# Designing a helical minibinder for a putative transcriptional regulator

How can a small helical protein cover a surface where greasy side chains lie among charged ones? It has to bury the nonpolar patches while leaving the charges with partners or access to water. That is the problem posed by this largely helical site on a putative transcriptional regulator from the Rhizobium/Agrobacterium group. All structures and outcomes here are computed predictions, untested by experiment.

Target sequence: MKDQELNLAIGQRLRSVRAARGVTQSELAAHIGVAFQQIQKYENGTNRLSVAVMLRLCDFMKVDAGWFINGIETEAGAGVEDEAAYLAREIERISDLKIRRDLTMLIHSLAATDVAN

Starting binder, 65 residues with two helices: SAMERLLSRLFSYALRKYDEASRRIRAASERGDPEALRRLEALRAFFQGAFNKAEQIREEWRRLQ

Here is the predicted structure of the unmutated complex.
């Protein structure tokens, strides 16, 4: 994947998590000490987002930094069902019953909400 | 960790679907398709609940570590 394509993908993820958290571009800019236009350039992929800035943004928006980079090269999103063996092994390692139940229900609900139609 | 990777994958999937639904909502609104809007808004709300739940699970799991 070319750098420009990666910058665009990262910027789209920044926009998505910002919108999901209900944070305006102005609030985000104020937090990290940059002009509003700089946030727009990050989100549009026209400016490179440094790791340091990314970590500060993640801290403010309360998301894991892995969100920005995990699966960025595989846009054909793997369905939860495509990794059944992986999920089964991970669920079996969970000793806390509430967490195991919550995770199982989340995966089941996502699998039931197939958007192929 | 394997748990962090799993939760990040579930969070990413749900948030990507939320973002896709948001773009489709804008398109359906511009073309005046109220049935599509209703369906897409419900779908977006579901995926918002899903990524929020994934984050809640991650926070509780980290507390137990």

Each trial makes one mutation in the current lead, meaning the best design so far, beginning with the starting binder.

## 1. I57M

Ile57, on the binder's second helix, rests against the target's Asp102, Leu103 and Leu106. Which binds more tightly, the I57M variant or the current lead?

Prediction: The current lead is expected to. The variant cannot be placed reliably on the target, so its contacts are unknown. A flexible methionine may fit this patch less well than a compact, branched isoleucine.

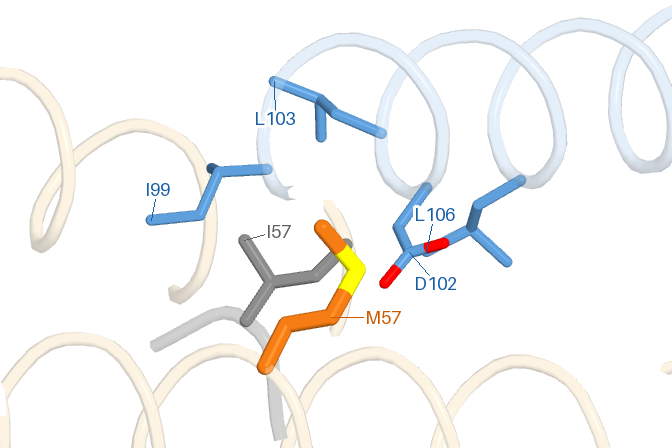
I57M near the target's Ile99, Asp102, Leu103 and Leu106, with the old side chain gray, the new one orange and target residues blue. Here and below, any dashes link polar atoms that lie close in one sampled model; some don't hold up in repeat predictions, and the text doesn't count them.

## 2. A50M

Ala50, on the binder's second helix, just grazes the target's Leu106 and Leu110. Is the binder worse after A50M?

Prediction: Yes, it is modelled to bind worse, and its position on the target becomes uncertain. Light contact need not mean spare room, and methionine may be too large here.

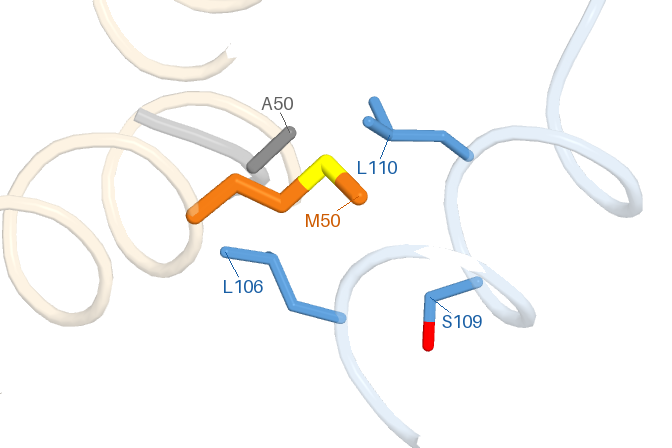
A50M beside the target's Leu106, Ser109 and Leu110.

## 3. W61R

Trp61, near the end of the binder's second helix, lies against the target's Ile99. Does W61R sacrifice binding strength?

Prediction: Yes, computed strength falls. No dependable complex emerges, but a charged arginine is plausibly a poorer neighbour for isoleucine than a broad aromatic ring is.

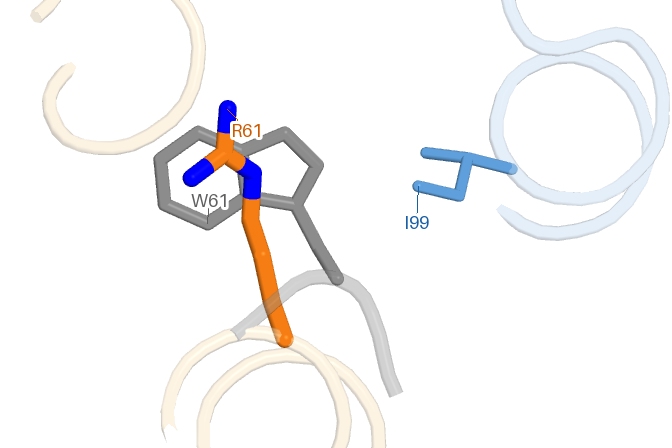
W61R beside the target's Ile99.

## 4. L10F

Leu10, on the binder's first helix, meets the target's Ile107. Between the L10F variant and the current lead, which holds the target more tightly?

Prediction: The current lead, still the starting binder, has the better computed binding. The variant has no trustworthy placement, so crowding by the rigid phenyl ring is only a possible explanation.

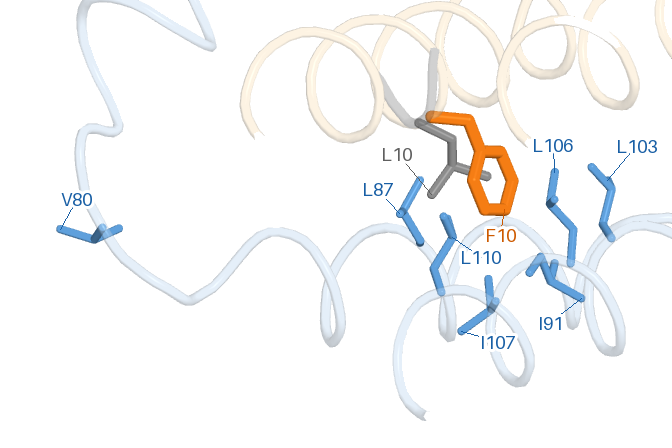
L10F among target residues including Leu87, Leu103, Ile107 and Leu110.

## 5. F47Y

Phe47, on the binder's second helix, covers the target's Leu110 and Thr113. Does F47Y make a worse binder?

Prediction: No, it is predicted to bind better and becomes the current lead. Tyr47 keeps both contacts. Elsewhere, binder Tyr13 reaches target Val80, and binder Lys17 and Asp19 form salt bridges with target Asp114 and Arg15, respectively. Tyrosine may suit this spot because it preserves the ring while offering a hydroxyl to polar surroundings, though no hydrogen bond from it to the target appears.

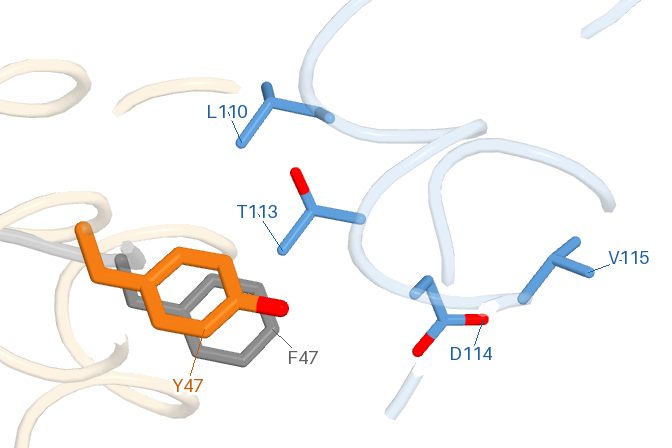
F47Y with the target's Leu110, Thr113, Asp114 and Val115.

## 6. E60S

Glu60, on the binder's second helix, touches the target's Ile99 and forms a salt bridge with its Lys98, but also sits near its negative Asp96 and Asp102. Does E60S cost binding strength?

Prediction: No, modelled strength is about the same, and the current lead stays. Ser60 retains only the Ile99 contact. Binder Ile57 gains target Leu106, while binder Tyr13 leaves target Val80. The lost attraction and the relieved repulsion may roughly cancel.

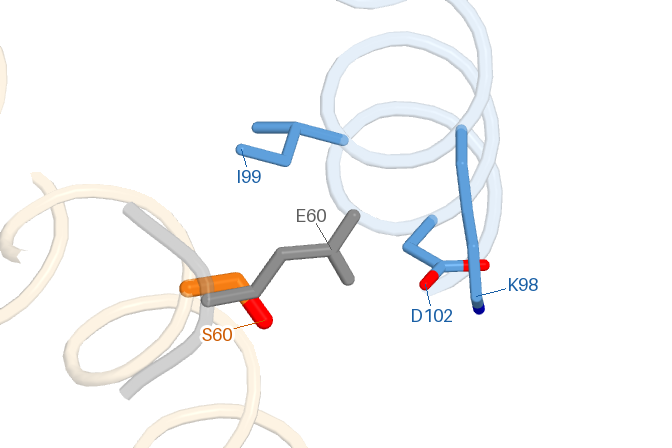
E60S with the target's Lys98, Ile99 and Asp102.

## 7. R5T

Arg5, early in the binder's first helix, only brushes the target's Tyr86. Which binds more tightly, the R5T variant or the current lead?

Prediction: Neither; their computed binding looks equivalent, and R5T is not kept. Thr5 skims target Glu83, while binder Tyr13, Ala50 and Ile57 lose touch with target Val80, Leu110 and Leu103. Position 5 seems too peripheral to matter much.

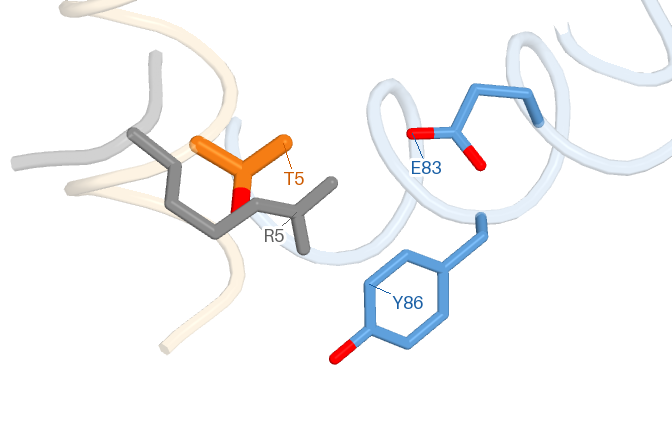
R5T near the target's Glu83 and Tyr86.

## 8. R23Y

Arg23, on the binder's first helix, lies near another positive charge, the target's Arg15. Is the binder worse after R23Y?

Prediction: No, it is expected to bind about the same, so the current lead stands. Tyr23 finds no lasting partner. Binder Ala2 meets target Tyr86, and the contacts lost elsewhere with R5T are lost again. Any repulsion removed may be mild, or offset by those losses.

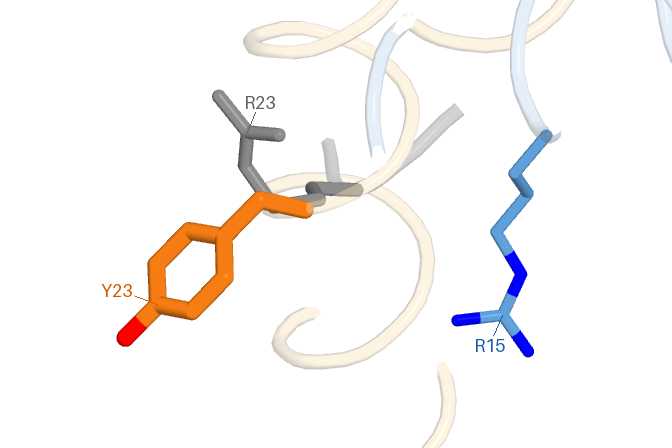
R23Y near the target's Arg15.

## 9. D19A

Asp19, on the binder's first helix, forms a salt bridge with the target's Arg15. Does D19A give up binding strength?

Prediction: No, predicted strength is preserved, though the mutation is not adopted. Ala19 loses the bridge and makes only faint contact with target Ser16. Water competes for exposed charges, which may explain why this pair seems dispensable.

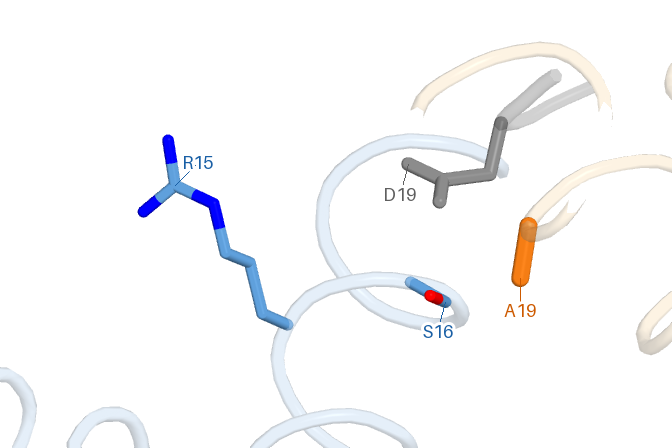
D19A beside the target's Arg15 and Ser16.

## 10. R9N

Arg9, on the binder's first helix, lies along the target's Glu83 and pairs with its charge. Of the R9N variant and the current lead, which binds more tightly?

Prediction: Neither is modelled as clearly tighter, and Arg9 stays. Asn9 scarcely reaches Glu83. Binder Ala2 gains target Tyr86, while binder Tyr13 and Ile57 leave target Val80 and Leu103. This salt bridge also appears to add little.

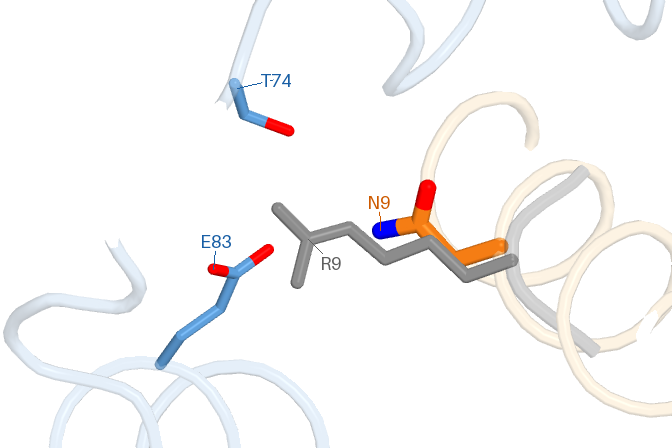
R9N with the target's Thr74 and Glu83.

## 11. S8N

Ser8, on the binder's first helix, sits against the target's Trp67 and Asn70. Does S8N leave the binder worse than the current lead?

Prediction: No, it is predicted to bind far better, and the current lead now carries S8N and F47Y. Asn8 lies against target Lys62 and Val63 instead. Binder Phe11 trades target Trp67 for Arg21, while binder Ser12 meets Trp67 and hydrogen bonds to the backbone of target Asp64. Binder Leu15 and Tyr18 lose target Ser16 and Ala20. The gain probably reflects a reseating of the first helix along the target's loop.

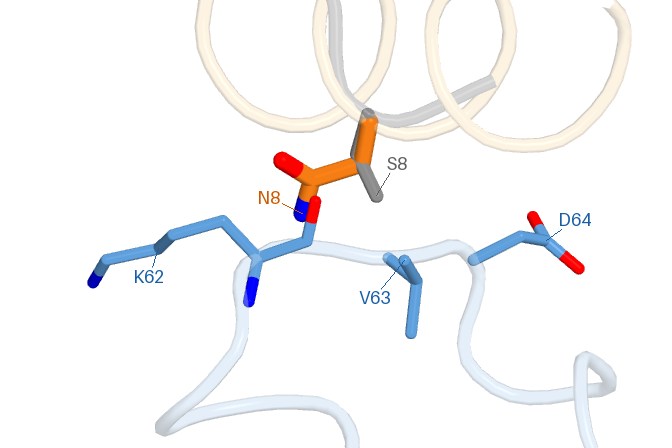
S8N near the target's Lys62, Val63 and Asp64, with the old binder laid onto the new pose.

## 12. F11Y

Phe11, on the binder's first helix, rests against the target's Arg21 and Val63. Does F11Y sacrifice binding strength?

Prediction: Yes, the computed loss is large. Tyr11 makes no stable target contact, and the binder shifts. Its Asn8 leaves target Lys62 and Val63, and its Arg9 leaves target Tyr86. The site may lack the room or the polar partner that a hydroxyl needs.

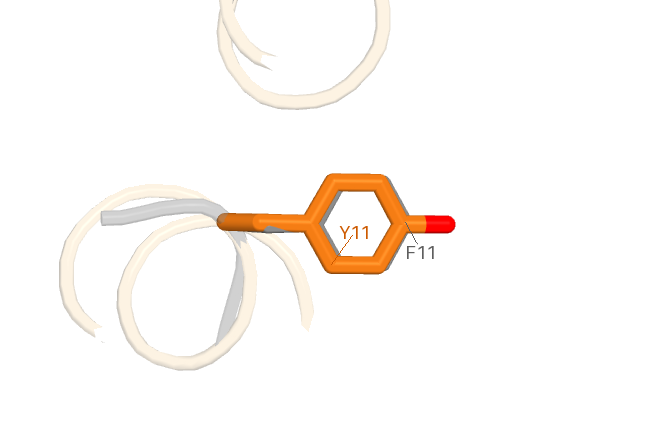
F11Y with the old binder laid onto the new pose and no target residue close enough to draw.

## 13. L15V

Leu15, on the binder's first helix, nestles among the target's Val17, Ala20 and Trp67. Which binds more tightly, the L15V variant or the current lead?

Prediction: The current lead, by a wide computed margin. Val15 touches only target Ser16 and Ala20. Binder Asn8 and Phe11 lose target Lys62 and Arg21, and binder Ser12 loses its hydrogen bond. New contacts from binder Arg16 and Trp61 to target Glu75 and Ile99 do not compensate. Valine is probably too short, and it is also less suited to helices.

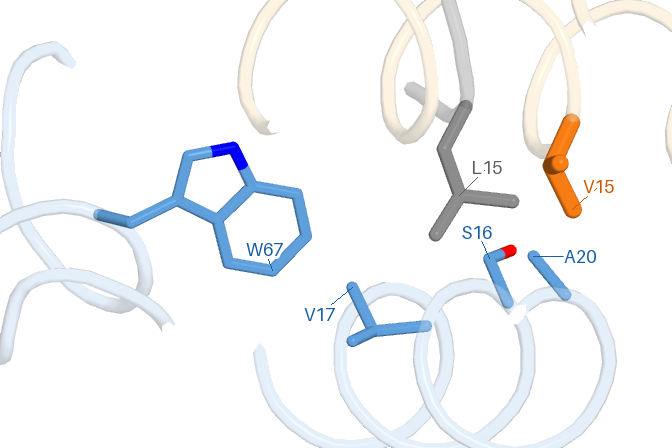
L15V among the target's Ser16, Val17, Ala20 and Trp67.

## 14. R16K

Arg16, on the binder's first helix, lies against the target's Trp67 and hydrogen bonds to its backbone, close to the like charge of target Arg13. Is the binder worse after R16K?

Prediction: Yes, it is expected to bind far worse. Lys16 has no steady partner, and the binder moves, pulling its Asn8 away from target Lys62 and Val63 and returning its Phe11 to target Trp67. Positive charge alone apparently cannot replace arginine's flat, hydrogen-bonding guanidinium group.

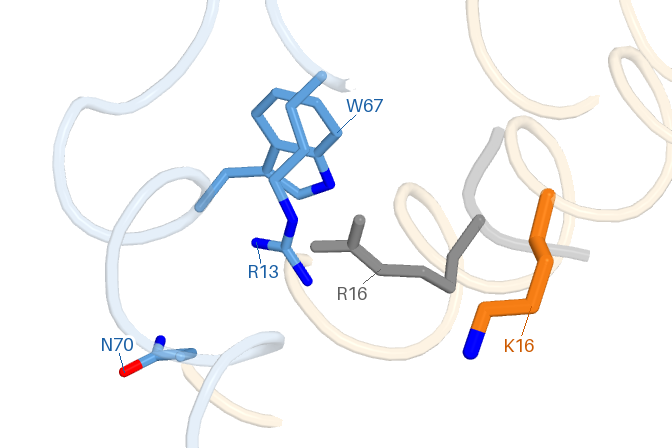
R16K with the target's Arg13, Trp67 and Asn70.

## 15. R31A

Arg31, late in the binder's first helix, makes no sustained contact with the target. Does R31A cost binding strength?

Prediction: No, modelled strength improves, and R31A joins the current lead. Ala31 also has no target partner. Binder Tyr13 gains target Gly79, and binder Arg62 approaches the like charge of target Lys62. These contacts do not explain the gain, which may be an indirect effect on the binder's fold.

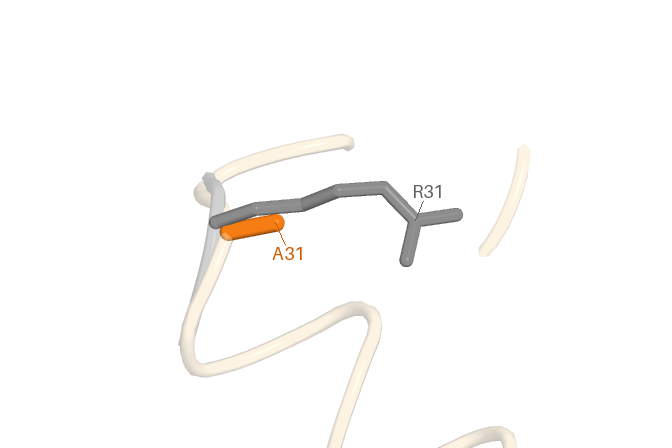
R31A, with no target residue near enough to be shown.

## 16. F11Y

In the current lead, which now carries R31A, Phe11 still touches the target's Arg21 and Val63. Which binds more tightly, this design or its F11Y variant?

Prediction: The current lead is computed to bind far more tightly. Tyr11 touches target Val63 and Trp67 this time, but the binder shifts and loses the same Asn8 and Arg9 contacts as in trial 12. Both results suggest that the hydroxyl disturbs the seating of the first helix.

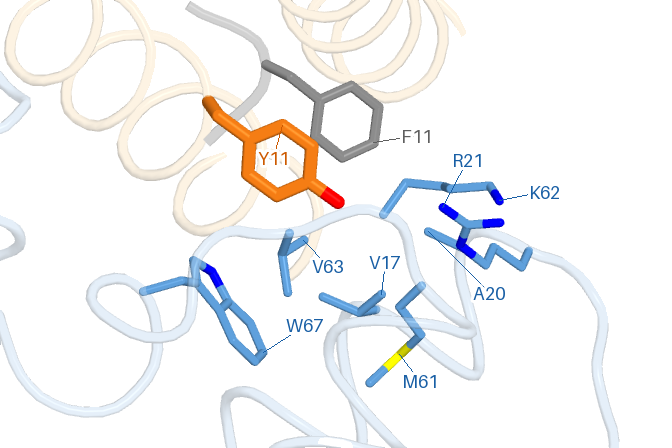
F11Y among target residues including Arg21, Lys62, Val63 and Trp67.

## 17. R16M

Binder Arg16 still lies against target Trp67 and hydrogen bonds to its backbone, near target Arg13. Does R16M make a worse binder?

Prediction: Yes, predicted binding is far worse. Met16 touches Trp67 but cannot make the hydrogen bond, and binder Tyr13, Leu15 and Ile57 lose target Gly79, Trp67 and Ile99. Together with R16K, this suggests that the position needs arginine's combination of shape and hydrogen bonding.

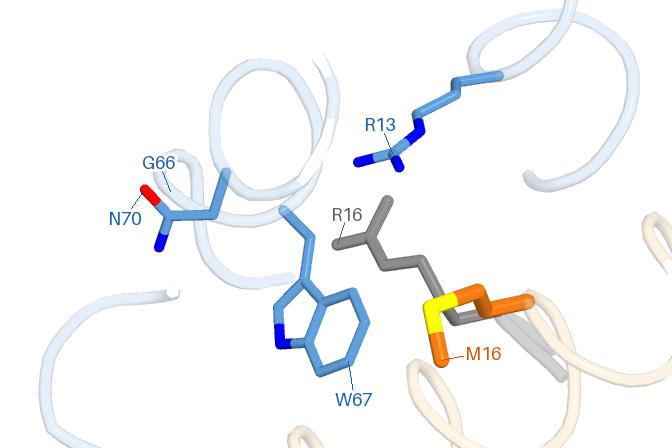
R16M with the target's Arg13, Gly66, Trp67 and Asn70.

## What does this target want from a binder?

The best design carries S8N, R31A and F47Y. It is predicted to bind far better than the starting binder, with a confidently modelled interface.

Final sequence: SAMERLLNRLFSYALRKYDEASRRIRAASEAGDPEALRRLEALRAFYQGAFNKAEQIREEWRRLQ

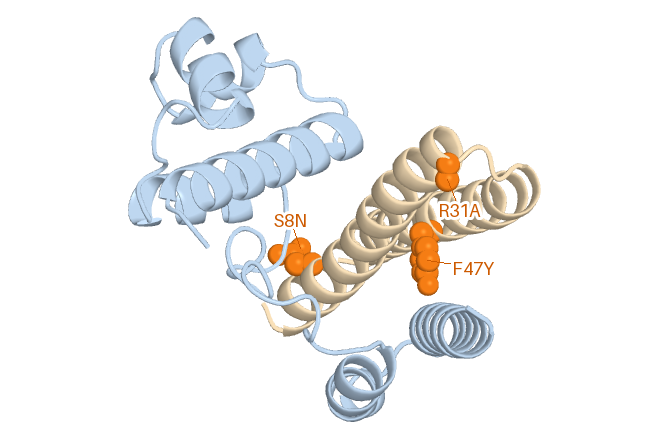
The final complex, with the target pale blue, the binder pale orange and side chains that differ from the start as orange spheres.

On the binder's first helix, the predictions favor a close fit to the target's loop from Lys62 to Trp67 and to the helix beside it. That means asparagine at 8, a ring without a hydroxyl at 11, leucine's reach at 15 and arginine at 16, bonded to the backbone of target Trp67. Binder Ser12 adds a hydrogen bond, though no trial tests it directly.

Against the target's helix from Ile99 to Thr113, they favor the binder's aliphatic Leu10 and Ile57, small Ala50 and aromatic Tyr47 and Trp61. Positions 10, 50, 57 and 61 are each tested with only one alternative, and only in the starting design. Away from the interface, alanine is preferred to arginine at 31.

The binder's charges at 5, 9, 19, 23 and 60 look individually replaceable, at least before S8N. The predictions argue against extra bulk at 10 or 50, methionine at 57 and arginine at 61, and most strongly against tyrosine at 11, valine at 15, and lysine or methionine at 16.